Student: Bacterial ribosomal protein uS7 offers a site of exposed aromatic rings mixed with charged groups and open backbone. How can a minibinder cover the greasy parts while satisfying the polar ones?

The target is: MPRKGHVRKRDSLLDTRFGNLAVTKFINKVMLDGKKSTAEKIVYEALDKAAEKLGVEPIEVFNKAMENVKPLVEVRSRRVGGATYQVPVEVAPARAQALAIRWIISYSRGKKGMPMNERLSREFIDAYKGEGSSIKKREDTHKMAEANRAFAHYRW

The starting binder is: DYREELFKKLEHMNDEEFERWAERQAKKIPEELRPHLRKFLMDIYEAAQEERRRQEKRRRKKKHR

The predicted pose of the binder on its target:
Amino acid sequence: MPRKGHVRKRDSLLDTRFGNLAVTKFINKVMLDGKKSTAEKIVYEALDKAAEKLGVEPIEVFNKAMENVKPLVEVRSRRVGGATYQVPVEVAPARAQALAIRWIISYSRGKKGMPMNERLSREFIDAYKGEGSSIKKREDTHKMAEANRAFAHYRW
Amino acid sequence: DYREELFKKLEHMNDEEFERWAERQAKKIPEELRPHLRKFLMDIYEAAQEERRRQEKRRRKKKHR
Repeated sequence: MPRKGHVRKRDSLLDTRFGNLAVTKFINKVMLDGKKSTAEKIVYEALDKAAEKLGVEPIEVFNKAMENVKPLVEVRSRRVGGATYQVPVEVAPARAQALAIRWIISYSRGKKGMPMNERLSREFIDAYKGEGSSIKKREDTHKMAEANRAFAHYRW
Repeated sequence: DYREELFKKLEHMNDEEFERWAERQAKKIPEELRPHLRKFLMDIYEAAQEERRRQEKRRRKKKHR
């Protein structure tokens, strides 16, 4: 039977399997051209594959990989009066989550010769272990901020 | 503050001057950070060169009077 309040207000409902907002945002970011059910299947399969290999629950894979990839600091560009500056800043929680999601997906898409669920699975496993391209990006992001701070202390 | 001074300094360098200067700066910091410092300085240098070209175009327009 139809009900009032159709699904339009609740189309941001949490993912059907874990009820997790971060997983929901991840699925939405994987989604291409409105194919949400395809993106859900890809993400759930990737997490299941990773969980099997790691011997933990799928949600634990996701949560730990995300926490491991989230940056603490970054360098951001600021434009003032025609000049461009790069300034080290602490990363707010929402942005850290967005960056981690973006990096895991983009580096997964860069893998070759396998379907997307396998690409994501491998990146999730590496990130869970504190390894892989997403972790390297986090480390480079931190080193960029560190280099900027070190330079500010030296006379040039 | 120092960043504005840096931007203006790099704005007036050519490529050879920048490369020598940037390498001198990189030697002042730990080796593991040097690639990141070079990237940071290159990004600022490129922005400064773009601004220099914009200013040269504006100066040429004013000469047409």

Tutor: We can compare each variant with the parent sequence, the best design so far. All structures and outcomes here are computed, and none has been measured.

Student: Binder Glu4, in helix 1, lies against target Tyr85. What does E4A do?

Tutor: Predicted affinity is essentially unchanged, so Glu4 stays. Alanine makes no steady contact, suggesting that this one matters little.

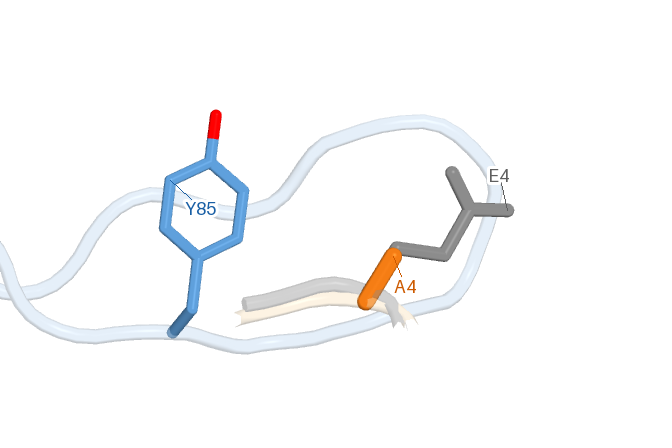
E4A beside target Tyr85, with the old side chain gray, the new one orange and target residues blue. Dashes in these pictures mark polar contacts in a single prediction; the text counts only contacts that most of the models share.

Student: And H36Y? In helix 3, the histidine touches target Asp140, Lys143 and Met144.

Tutor: This variant ranks higher and becomes the parent sequence. Tyrosine keeps those neighbours and adds a hydrogen bond to Asp140, the likely source of the gain.

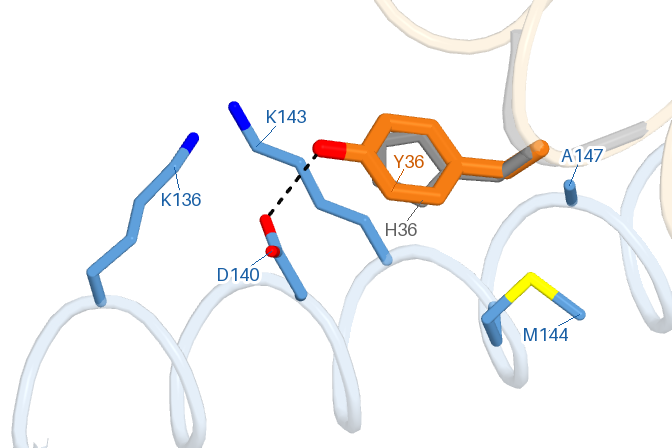
H36Y with target Asp140, Lys143 and Met144.

Student: Binder Arg3 rests on target strand residues Tyr85 and Val87. What about R3D?

Tutor: By the model, it is far less likely to bind, and it is dropped. The binder cannot be placed reliably. Short, charged aspartate probably cannot cover the surface that arginine's long chain does.

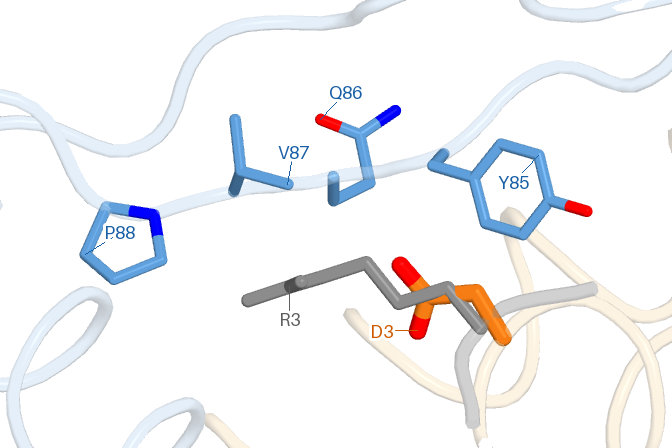
R3D with target Tyr85 and Val87.

Student: A47F enlarges a helix 3 alanine that touches target Thr84.

Tutor: The ranking holds level, and alanine stays. The ring still meets only Thr84, so its bulk apparently adds little.

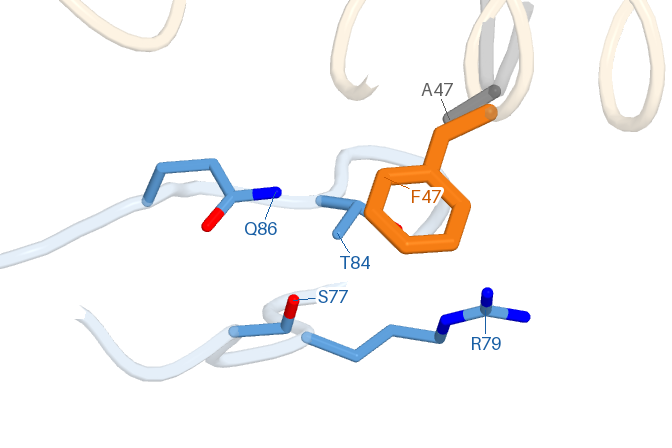
A47F with target Thr84 and Gln86.

Student: What if R3Y replaces the arginine on target Tyr85 and Val87?

Tutor: Predicted affinity increases, and Tyr3 is carried forward. It keeps both contacts and reaches target Arg78, which also forms a salt bridge with binder Asp1. Binder Phe7 shifts onto target Val80 and Tyr85. A neutral ring probably suits Arg78 better than another positive charge.

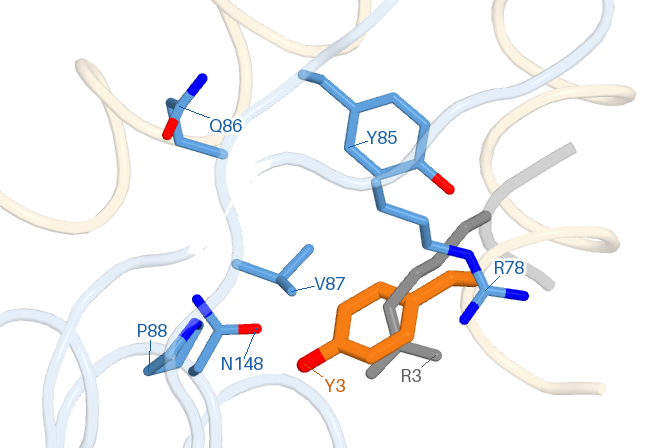
R3Y with target Arg78, Tyr85 and Val87.

Student: Binder Asp43 touches target Tyr85 and hydrogen-bonds to the Gln86 backbone. How does D43N fare?

Tutor: The modelled interaction gets weaker, so aspartate stays. Asparagine keeps both contacts, which leaves the decline unexplained, though the charge may matter.

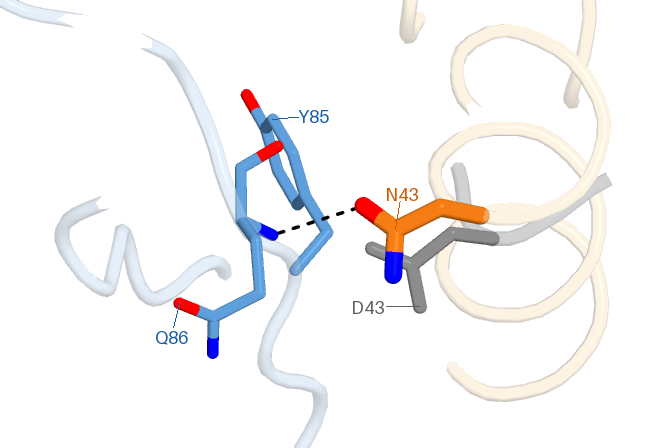
D43N with target Tyr85 and Gln86.

Student: Y2W changes a ring lying against target Phe151, Ala152 and Trp156.

Tutor: It is expected to be a much weaker binder and is set aside. Tryptophan loses Phe151, while binder Asp1 and Tyr3 leave target Arg78. The larger ring may displace the start of helix 1.

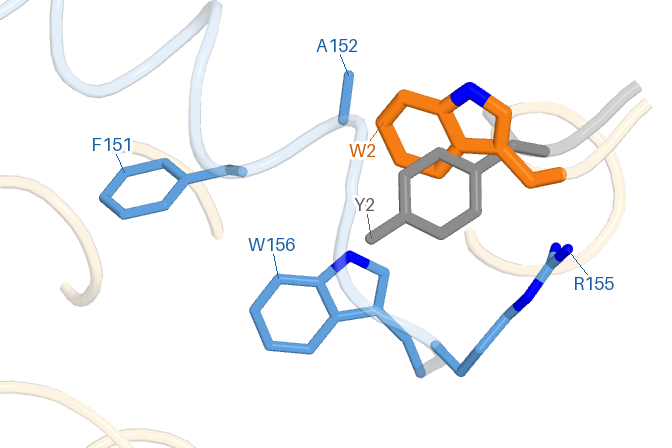
Y2W with target Phe151, Ala152 and Trp156, the old binder overlaid on the new pose.

Student: What about Y3L with E50D? Binder Tyr3 meets target Arg78, Tyr85 and Val87, and binder Glu50 meets target Ala83.

Tutor: The pair ranks far lower and is discarded. Leucine retains Tyr85 and Val87, adding a backbone hydrogen bond to Tyr85, but misses Arg78. Aspartate has no lasting contact. Either loss of reach could be responsible.

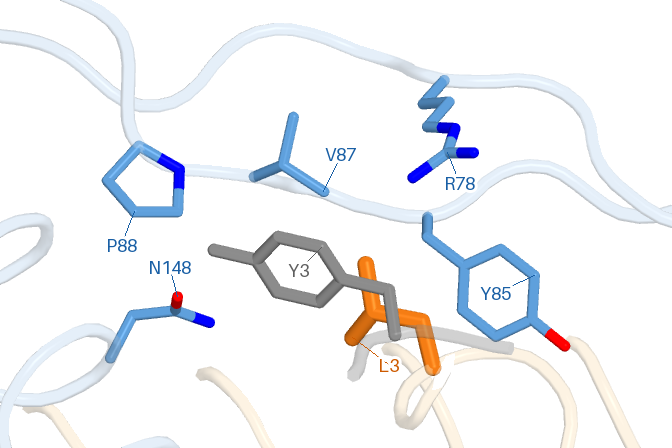
Y3L with target Arg78, Tyr85 and Val87.

Student: Y2F removes the hydroxyl from the ring on target Phe151, Ala152 and Trp156.

Tutor: Predicted affinity hardly moves, and tyrosine remains. Phenylalanine keeps the same partners, so ring shape seems to matter more than the hydroxyl here.

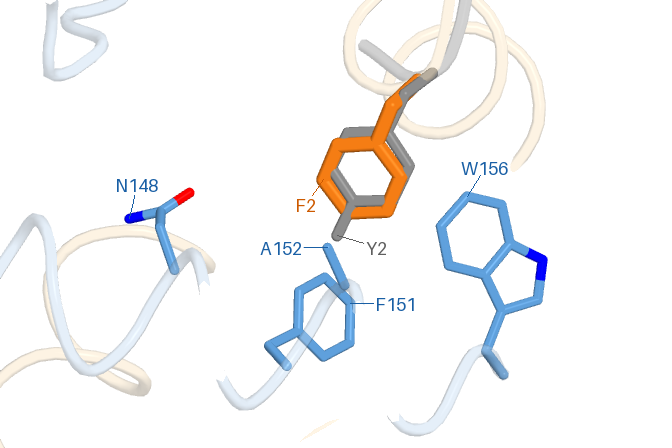
Y2F with target Phe151, Ala152 and Trp156.

Student: Binder Phe7 sits against target Val80 and Tyr85. What happens with F7M?

Tutor: Predicted affinity decreases sharply, so Phe7 stays. Methionine only grazes target Thr84, and a flexible chain probably fills this space less well than a flat ring.

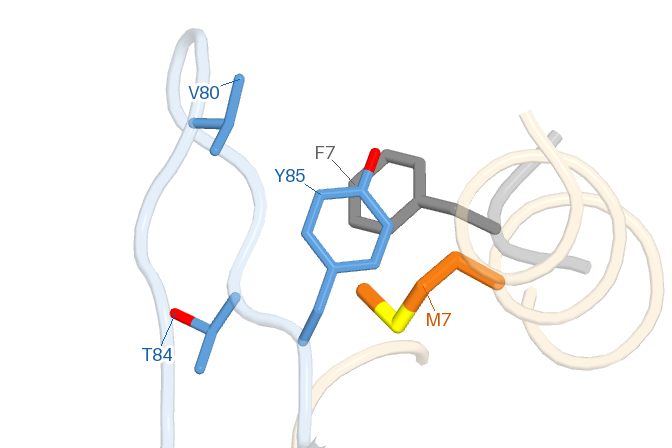
F7M with target Val80, Thr84 and Tyr85.

Student: And I29T with E51Y? The binder's loop isoleucine touches target Ala147 and Ala150, while the glutamate hydrogen-bonds to the backbone of target Gly82.

Tutor: The model finds binding much less likely, and neither is kept. No dependable arrangement emerges. Lost hydrophobic cover or the lost hydrogen bond could explain it, but the pair cannot tell us which.

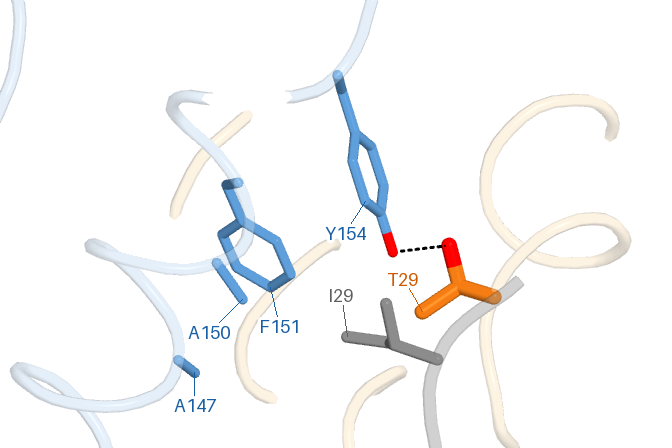
I29T with target Ala147 and Ala150.

Student: L6V and L41Q change two leucines on target Phe151, with binder Leu6 also touching target Trp156.

Tutor: The modelled interaction gets far weaker, so both leucines stay. Valine reaches only Trp156, and glutamine has no steady partner. Losing their packing around Phe151 is a plausible cause, though each mutation's share is unknown.

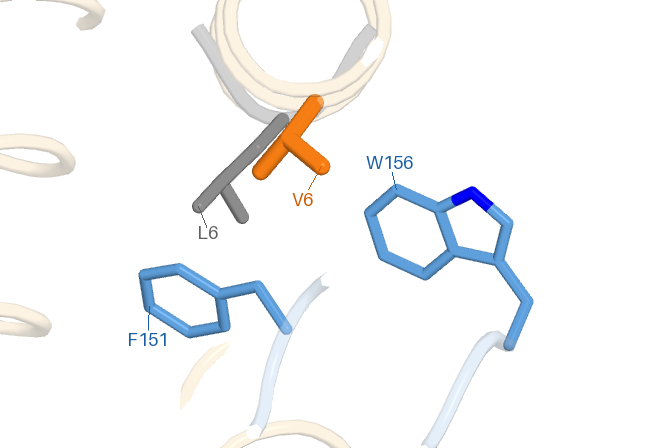
L6V with target Phe151 and Trp156.

Student: F7H swaps the ring on target Val80 and Tyr85 for imidazole.

Tutor: That ranks far below the parent sequence and is dropped. Histidine touches and hydrogen-bonds to Tyr85 but loses Val80, suggesting that a polar bond cannot replace the nonpolar fit.

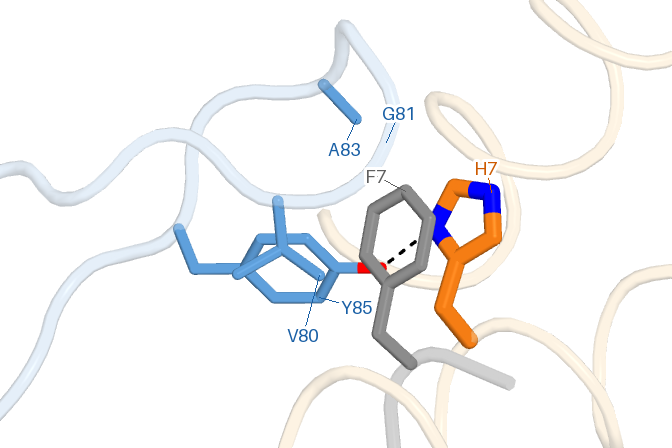
F7H with target Val80 and Tyr85.

Student: How about E4Q with A47R? Binder Glu4 now brushes target Arg78, and binder Ala47 touches target Tyr85.

Tutor: A much weaker binder is expected, and the parent sequence stands. Neither new residue holds a contact, and binder Asp1 loses its salt bridge. Since E4A and A47F are tolerated in earlier parents, arginine's charge is a suspect, but it is not isolated.

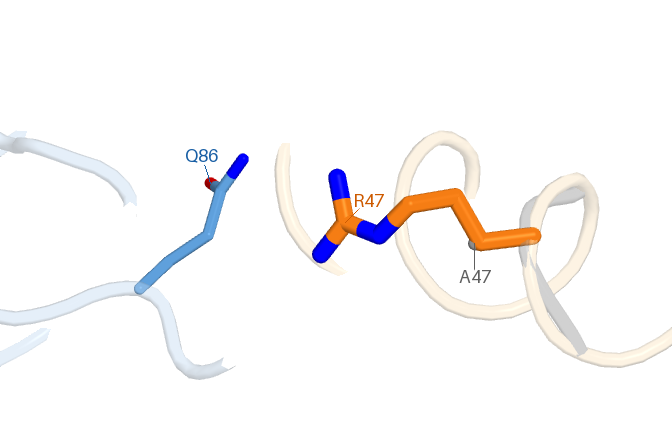
A47R with target Gln86, the old binder overlaid on the new pose.

Student: F7Y adds a hydroxyl to the ring against target Val80 and Tyr85.

Tutor: Predicted affinity decreases steeply, and phenylalanine stays. Tyrosine lies on target Ala83 instead, perhaps because the original spot cannot accommodate its hydroxyl.

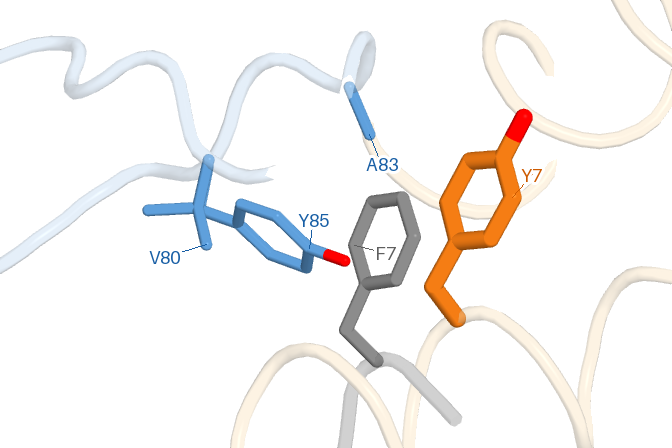
F7Y with target Val80, Ala83 and Tyr85.

Student: In binder helix 2, Gln25 touches target Phe151, and Lys28 skims target Tyr154 and Arg155. What do Q25V and K28M do together?

Tutor: The modelled interaction gets stronger, and both join the parent sequence. Valine contacts Phe151 and Trp156, while methionine settles on Tyr154. Binder Tyr2 and Trp21 gain hydrogen bonds to target Asn148 and the Trp156 backbone, respectively. Nonpolar side chains probably suit this aromatic patch, though neither mutation can be credited alone.

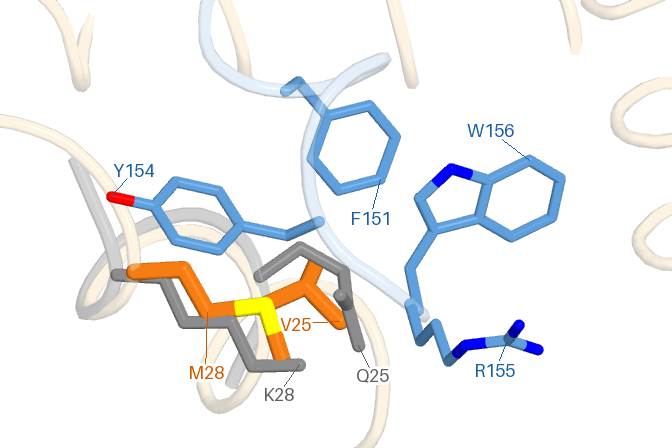
Q25V and K28M with target Phe151, Tyr154, Arg155 and Trp156.

Student: And K9I with R54H? The lysine lies on target Trp156, the arginine on target Gly82.

Tutor: The variant ranks about the same and is not adopted. Isoleucine keeps Trp156, and histidine only brushes Gly82. Neither charge seems essential, unless opposing effects cancel.

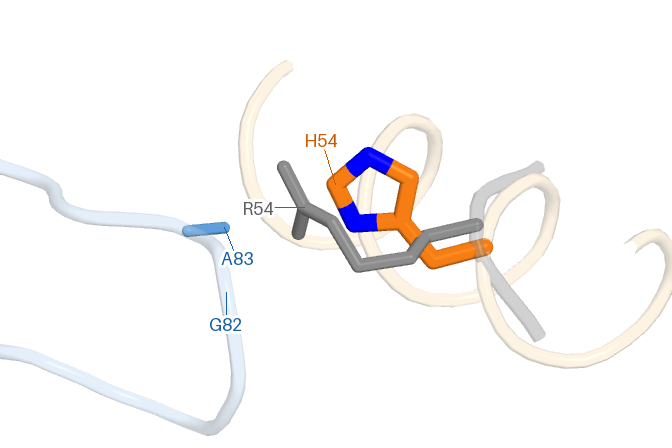
R54H with target Gly82 and Ala83.

Student: Which design is best overall?

Tutor: The one carrying R3Y, Q25V, K28M and H36Y. It ranks far higher than the start, and its interface is predicted with confidence.

Its sequence is: DYYEELFKKLEHMNDEEFERWAERVAKMIPEELRPYLRKFLMDIYEAAQEERRRQEKRRRKKKHR

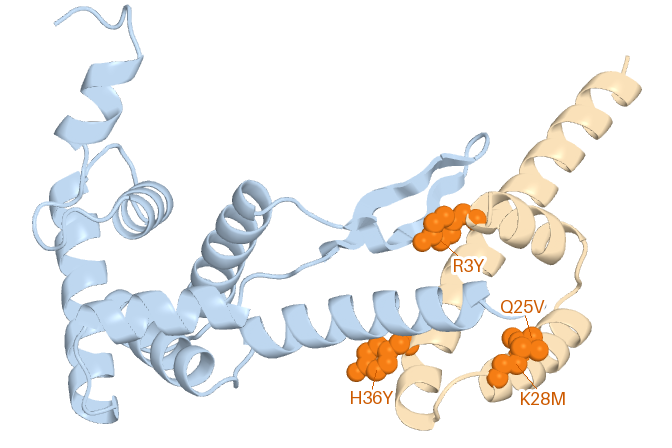
The final complex, with the target pale blue, the binder pale orange and the mutated side chains as orange spheres.

Student: So what does this target want from a binder?

Tutor: The predictions favor nonpolar cover for the target's Phe151, Tyr154 and Trp156. The binder supplies a six-membered ring at position 2, leucines at 6 and 41, Trp21, Val25, Met28 and Ile29, although support for most of these comes from paired mutations or contacts alone.

Along the target's strands, they favor binder Tyr3 against Arg78 and Tyr85, Phe7 against Val80 and Tyr85, and aspartate at 43 beside the Gln86 backbone. On the target's helix, they favor binder Tyr36 hydrogen-bonding to Asp140.

They argue against tryptophan at 2, aspartate at 3, asparagine at 43, and even close substitutes for Phe7. Less certainly, they discourage arginine at 47 and shorter or more polar side chains at 6, 29 and 41.